# Side-chain swaps in a nanobody against an archaeal EFTu-like domain

The target is a translation elongation factor EFTu-like domain-containing protein from unclassified archaea.

Target sequence: MGEFLIQSPFADGDEMVLQGIVQSGTVYIGTRLKLIGVEAAVISIEQFNKKISSASQGMNVGLRIKRVKDAEHLSDKIVEF

Starting nanobody, numbered sequentially along the chain: QVQLQESGGGLVQPGGSLTLSCAASGYTDNTLGLGWFRQAPGKENEGVAAISAATGVPTYADSVKGRFTISRDNAKDTVYLRMNSLKPEDTAIYYCASEVLDRERNRVSYYWGQGTQVTVSS

Backbone model:
């Protein structure tokens, strides 16, 4: 069980990046984020324009997912995983 | 725009210590994190340590845990990398890096310093 604070969502074609901070737990590739009304699997974890294998509490990372509608509503939200 | 300048590199014997400094100018509320990376000749650039701007939480590569410490001053203008128990394998150019929310370009932007050479040799 973990929480991720979304600072800003960024569109990237058919994907998007949720830039934010891991509040608790550890995020891995394939981790499912419980977004508003939908789940999304983490495709990659990005930091300093490099892919990393995991992100733990306190790290600032971008979580790449398949694009979801109405992404603006995700800014400043904490989502569970 | 963030500008980064490293200093403190040099030649040191195995087992020795160095502290690298990174002077950051143009720091803003949009800064996400600061980090140290290194590149040895013929090898890929690798992350060494990073510190979150928001939380102050450090992270380290496994190869440097227990030997290196990242920190920043209270003014948030300078980031340090204290390196102890240096090994020949730590020889590399060390780069300071910054990760910034770029709201004008709707993306994350990355800034890198010029690098400072660390050589660990007997």
């Amino acid at each position: 069980m973990g929480e991720f604070l979304i600072q800003s969502p960024f569109a990237d074609g058919d994907e998007m990046v949720l830039q934010g901070i891991v509040q608790s737990g550890t995020v891995y590739i394939g981790t499912r984020l419980k977004l508003i009304g939908v789940e999304a699997a983490v495709i990659s974890i990005e930091q300093f324009n490099k892919k990393i294998s995991s992100a733990s509490q306190g790290m600032n990372v971008g979580l790449r997912i398949k694009r979801v509608k109405d992404a603006e509503h995700l800014s400043d939200k904490i989502v569970e995983f | 725009q963030v500008q980064l300048q490293e200093s403190g590199g040099g030649l040191v014997q195995p087992g020795g210590s160095l502290t690298l400094s990174c002077a950051a100018s143009g720091y803003t509320d949009n800064t996400l994190g600061l980090g140290w990376f290194r590149q040895a000749p013929g090898k890929e650039n690798e992350g060494v340590a990073a510190i979150s701007a928001a939380t102050g939480v450090p992270t380290y590569a496994d190869s440097v845990k227990g030997r290196f410490t990242i920190s920043r001053d209270n003014a948030k203008d300078t980031v340090y990398l204290r390196m102890n128990s240096l090994k020949p394998e730590d020889t590399a150019i060390y780069y300071c890096a910054s990760e910034v929310l770029d709201r004008e370009r709707n993306r994350v932007s990355y800034y890198w310093g010029q690098g400072t050479q660390v050589t660990v040799s007997s």

Nothing here is measured at the bench: the structures and the effect of each swap are all computed predictions.

## CDR3 near target Ser8, CDR2 near target Asn60

The first candidate, Arg103Tyr in the binder's CDR3, leaves predicted affinity about where it was. Arginine and tyrosine both only graze target Ser8, so trading a charge for a ring probably matters little this far out. The starting design remains the current lead.

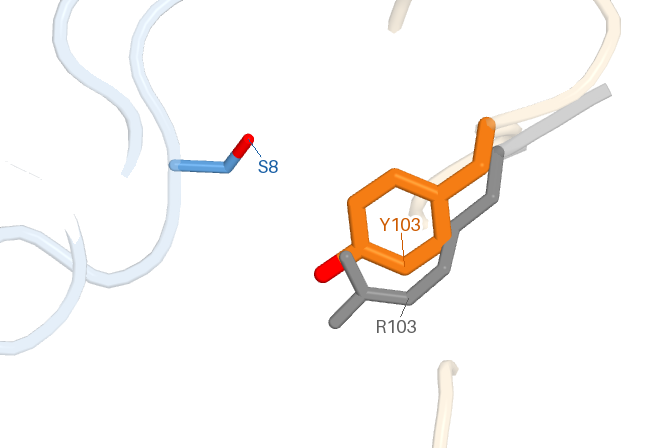
Arg103Tyr beside target Ser8, with the old side chain in gray, the new one in orange and the target in blue. Each close-up shows one of several predicted models, with close polar atoms joined by dashes; the discussion ignores those that don't recur across predictions.

Ser52Tyr, in CDR2, gives a poorer predicted binder. Serine hydrogen-bonds to target Asn60, whereas tyrosine bonds to target Gln47 and lies against Gln47, Met59 and Asn60. The extra contact does not pay off, possibly because so large a ring is awkward to fit here.

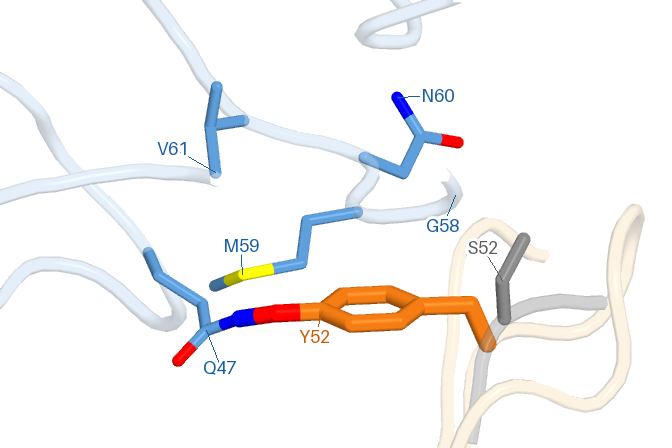
Ser52Tyr with target Gln47, Gly58, Met59, Asn60 and Val61.

## Around target Phe48

Gly35Trp, in CDR1, is predicted to destabilize the complex severely. Glycine barely reaches target Phe48, and with tryptophan no reliable binding pose emerges. A likely reading is that there is too little room for an indole ring.

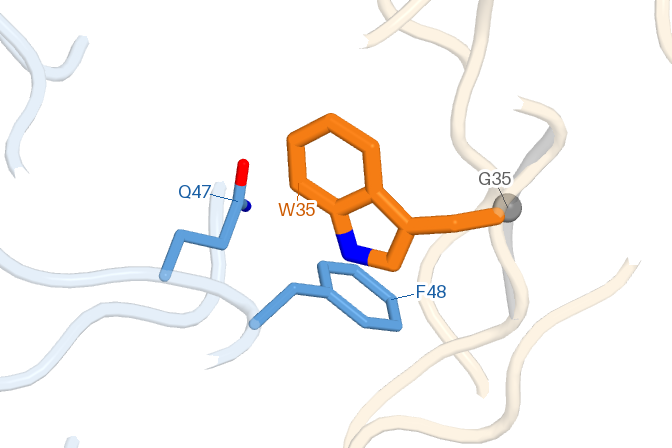
Gly35Trp laid onto the earlier design's pose, with target Gln47 and Phe48.

With Glu99Phe in CDR3, predicted affinity is far lower. The glutamate rests against target Phe48 and hydrogen-bonds to its backbone. The variant cannot be placed with confidence, so the cause is an inference, but a phenylalanine side chain adds bulk and cannot make that bond.

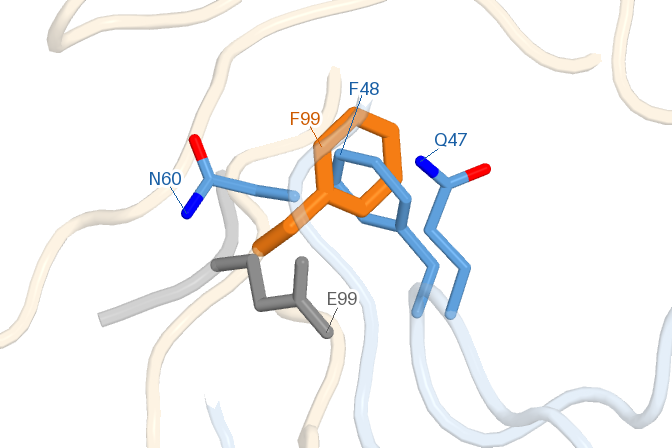
Glu99Phe laid onto the earlier design's pose, with target Gln47, Phe48 and Asn60.

Gly33Ile, in CDR1, makes no real difference to predicted binding. Where glycine only brushes target Phe48, isoleucine sits against Gln47, Phe48 and Asn60. There seems to be room for a side chain, though hydrocarbon alone brings no benefit, and the swap is not kept.

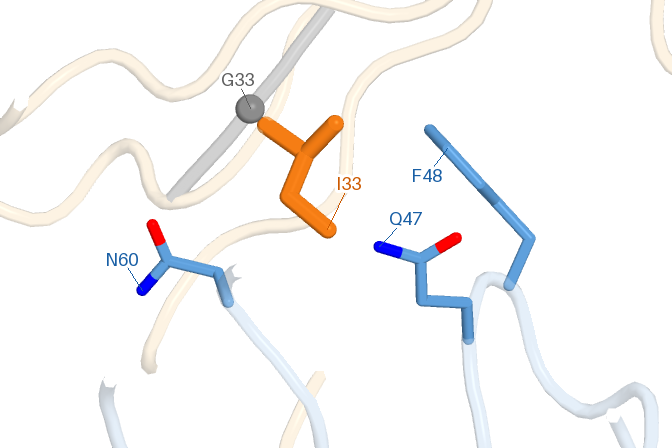
Gly33Ile among target Gln47, Phe48 and Asn60.

## The target strands carrying Gln19, Gly58 and Asn60

Ser52Ala is predicted to stabilize the complex and becomes the current lead. The hydrogen bond to target Asn60 goes, and alanine only skims Gly58 and Asn60, but binder Leu32 now settles against Asn60. Taken with the tyrosine result, this suggests that position 52 does best with a small side chain that lets its neighbors pack, and that the serine's bond is worth little.

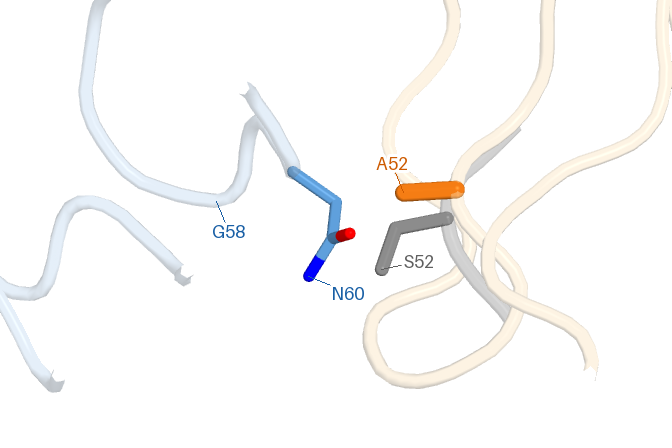
Ser52Ala next to target Gly58 and Asn60.

Val108Asp, in CDR3, is a much poorer predicted binder than the new lead. Valine nestles against target Phe10 and Gln19, while the aspartate variant has no trustworthy pose. Pressing a carboxylate against an aromatic ring would probably cost it water without supplying a compensating charge.

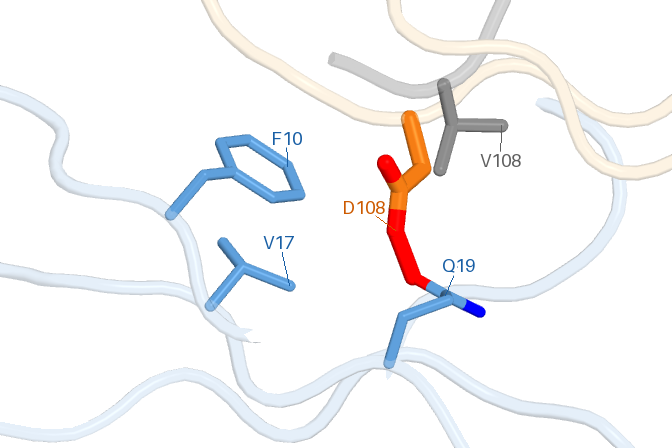
Val108Asp with target Phe10, Val17 and Gln19.

Thr55Val, in CDR2, lowers predicted affinity sharply. Threonine lies against target Gly58 and hydrogen-bonds to its backbone, whereas valine makes only glancing contact with Ile21 and Gly58. The two side chains are nearly the same shape, which points to the hydroxyl as the part that matters.

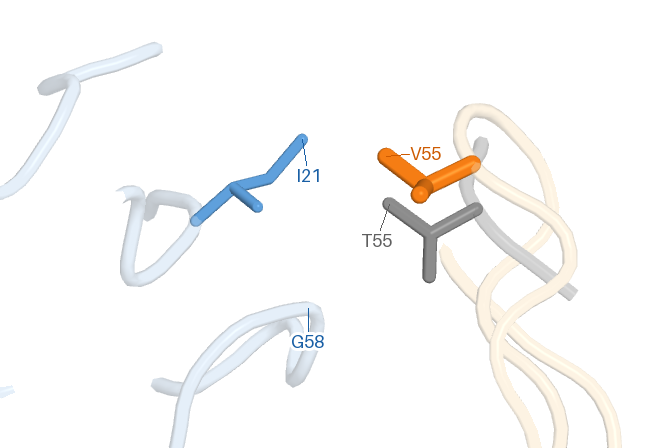
Thr55Val beside target Ile21 and Gly58.

Leu32Phe, in CDR1, is predicted to destabilize the complex. Both side chains contact target Gln19 and Asn60, and the differences appear elsewhere. Binder Thr59 gains packing and a hydrogen bond with target Gln47, and binder Leu101 reaches target Gln7, but framework Phe37 loses target Lys50. The larger ring may shift the whole nanobody into a less favorable seat.

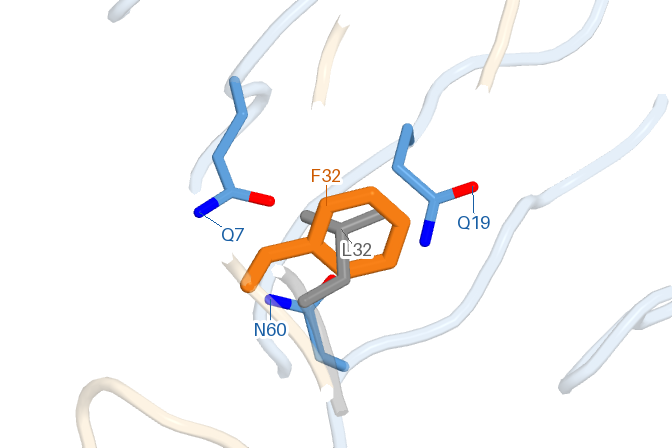
Leu32Phe with target Gln7, Gln19 and Asn60.

## The target segment from Gln47 to Lys50

Tyr110Thr, in CDR3, gives a better predicted binder and joins Ala52 in the current lead. Tyrosine leans on target Phe48 and Asn49. Threonine keeps the Phe48 contact and hydrogen-bonds to the Asn49 backbone, while binder Glu99 gains contact with target Gln47. The shorter side chain plausibly lets CDR3 fit more closely around this loop.

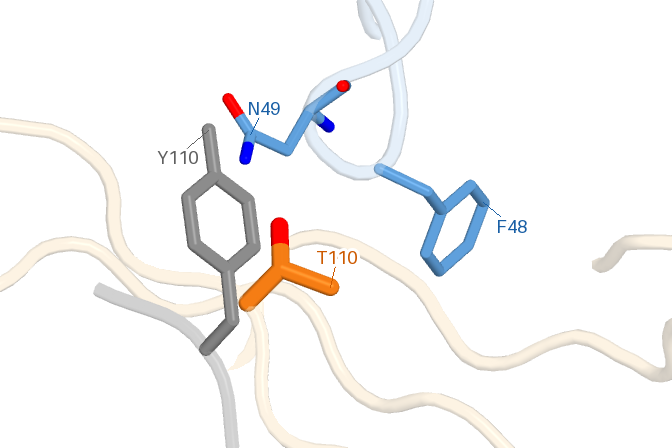
Tyr110Thr beside target Phe48 and Asn49.

With Gly33Asn, predicted affinity is higher, and this swap is carried forward too. In place of glycine's faint contact with target Phe48, asparagine packs against Gln47 and Phe48 and hydrogen-bonds to the Asn60 backbone. Isoleucine reaches the same residues without benefit, so the amide's bond is the likely difference, although the two swaps are made on different leads.

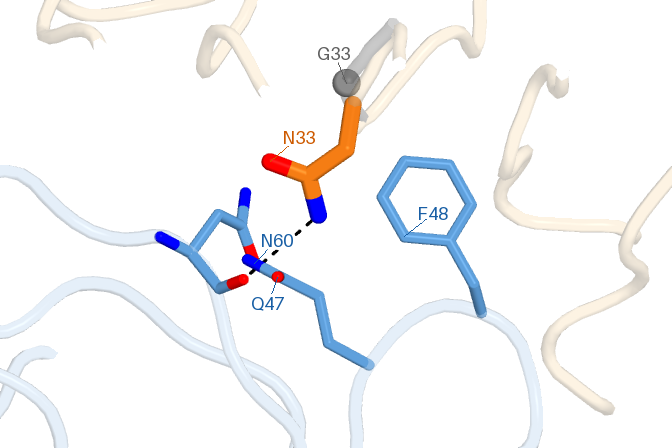
Gly33Asn among target Gln47, Phe48 and Asn60.

Gly35Tyr lowers predicted affinity. Unlike glycine, which hardly meets the target, tyrosine presses on Gln47 and Phe48 and bonds to the Phe48 backbone. Binder Thr59 also picks up target Phe48, and binder Leu101 picks up target Ser8. However, binder Asn33 loses its packing against Gln47 and Phe48, and binder Phe37 parts from target Lys50. As with tryptophan, a large ring here appears to disturb a better arrangement.

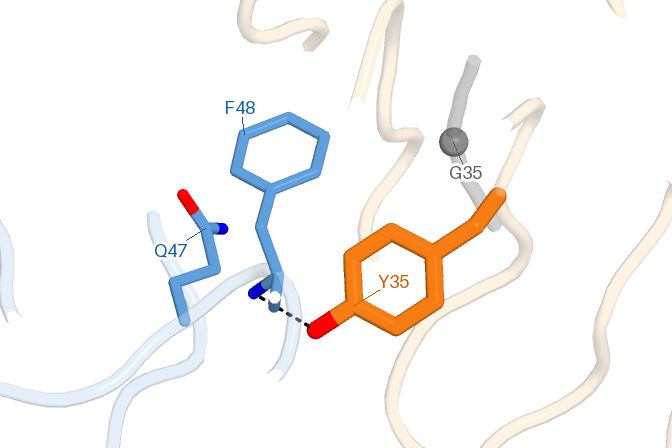
Gly35Tyr with target Gln47 and Phe48.

Leu34Arg, in CDR1, is predicted neither to stabilize nor to destabilize the complex appreciably. Both residues only graze target Phe48. This position usually points into a nanobody's core, so the result is no assurance that an arginine would fold well there.

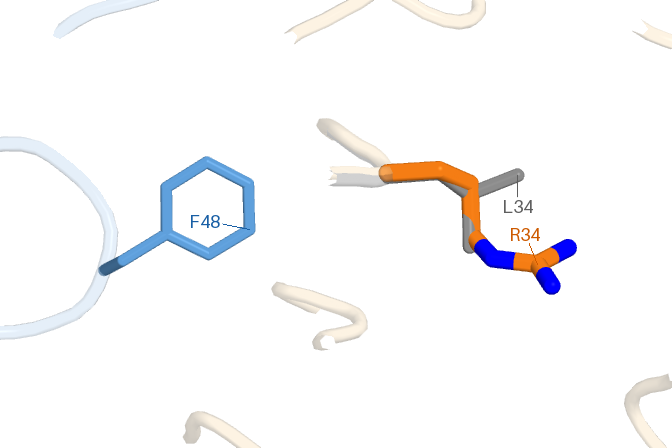
Leu34Arg near target Phe48.

Leu34Met likewise leaves predicted affinity essentially unchanged. Methionine has the same marginal contact with target Phe48 as leucine, which supports the idea that this side chain contributes little to the interface. The current lead keeps Leu34.

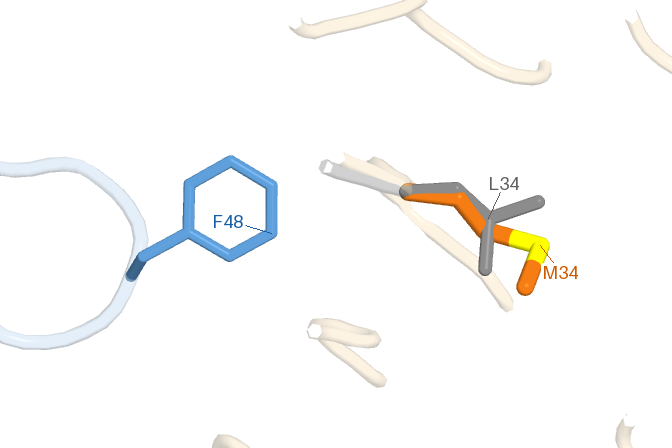
Leu34Met near target Phe48.

## CDR2 at target Gly58, CDR3 at target Phe10

Thr55Leu makes a poorer predicted binder. Leucine still covers target Gly58 but cannot form threonine's hydrogen bond to its backbone. Both nonpolar replacements thus lose ground, and the retained packing may be why leucine costs less than valine.

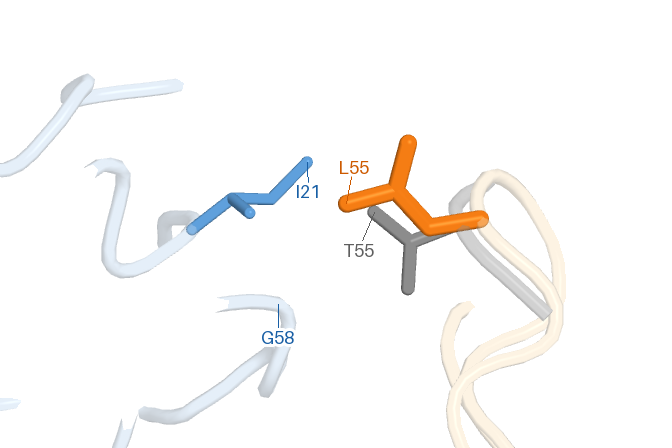
Thr55Leu beside target Ile21 and Gly58.

Asn106Gly is about level with the current lead in predicted affinity and is not adopted. Asparagine rests on target Phe10, while glycine scarcely reaches it, so this contact appears to be dispensable.

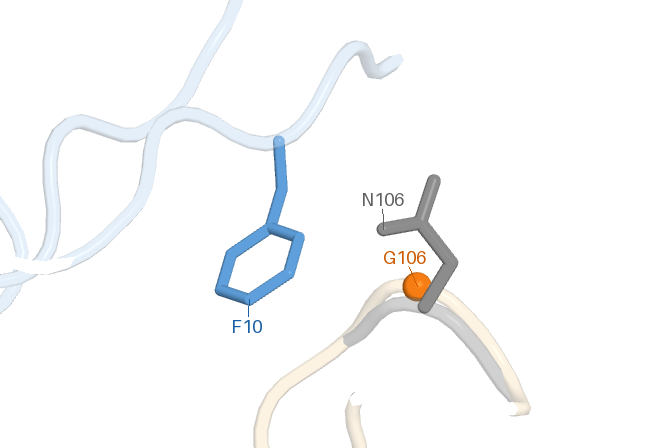
Asn106Gly next to target Phe10.

## The whole interface

The best design overall is Gly33Asn/Ser52Ala/Tyr110Thr, a far better predicted binder than the starting nanobody, with a confidently modelled interface.

Final sequence: QVQLQESGGGLVQPGGSLTLSCAASGYTDNTLNLGWFRQAPGKENEGVAAIAAATGVPTYADSVKGRFTISRDNAKDTVYLRMNSLKPEDTAIYYCASEVLDRERNRVSTYWGQGTQVTVSS

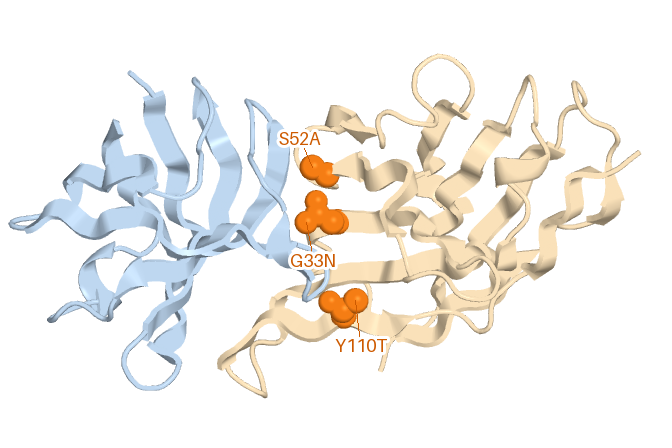
The final complex, with the target in pale blue, the binder in pale orange and the side chains that differ from the start as orange spheres.

The predictions favor a binder that surrounds target Phe48, here with Asn33, Phe37, Ala50, Ala97, Glu99 and Thr110, while framework Phe37 and Trp112 meet target Lys50. Binder Leu101 and Val108 give target Phe10 a nonpolar partner, binder Leu32 spans target Gln19 and Asn60, and binder Val57 and Thr59 cover target Gly58 and Met59. Several of these positions are never swapped, so their roles rest on the modelled structure alone.

They also favor polar side chains that reach the target's backbone: Asn33 to Asn60, Thr55 to Gly58 and Glu99 to Phe48. Threonine is preferred to tyrosine at binder position 110, though its bond to Asn49 is absent from the final model, so its smaller size may matter more. Alanine suits position 52 and glycine suits position 35.

The things to avoid in the binder are aromatic rings at 32, 35, 52 and 99, a negative charge at 108, and losing the hydroxyl at 55. Added contacts are a poor guide on this target, since several bulky swaps gain them and still lower predicted affinity.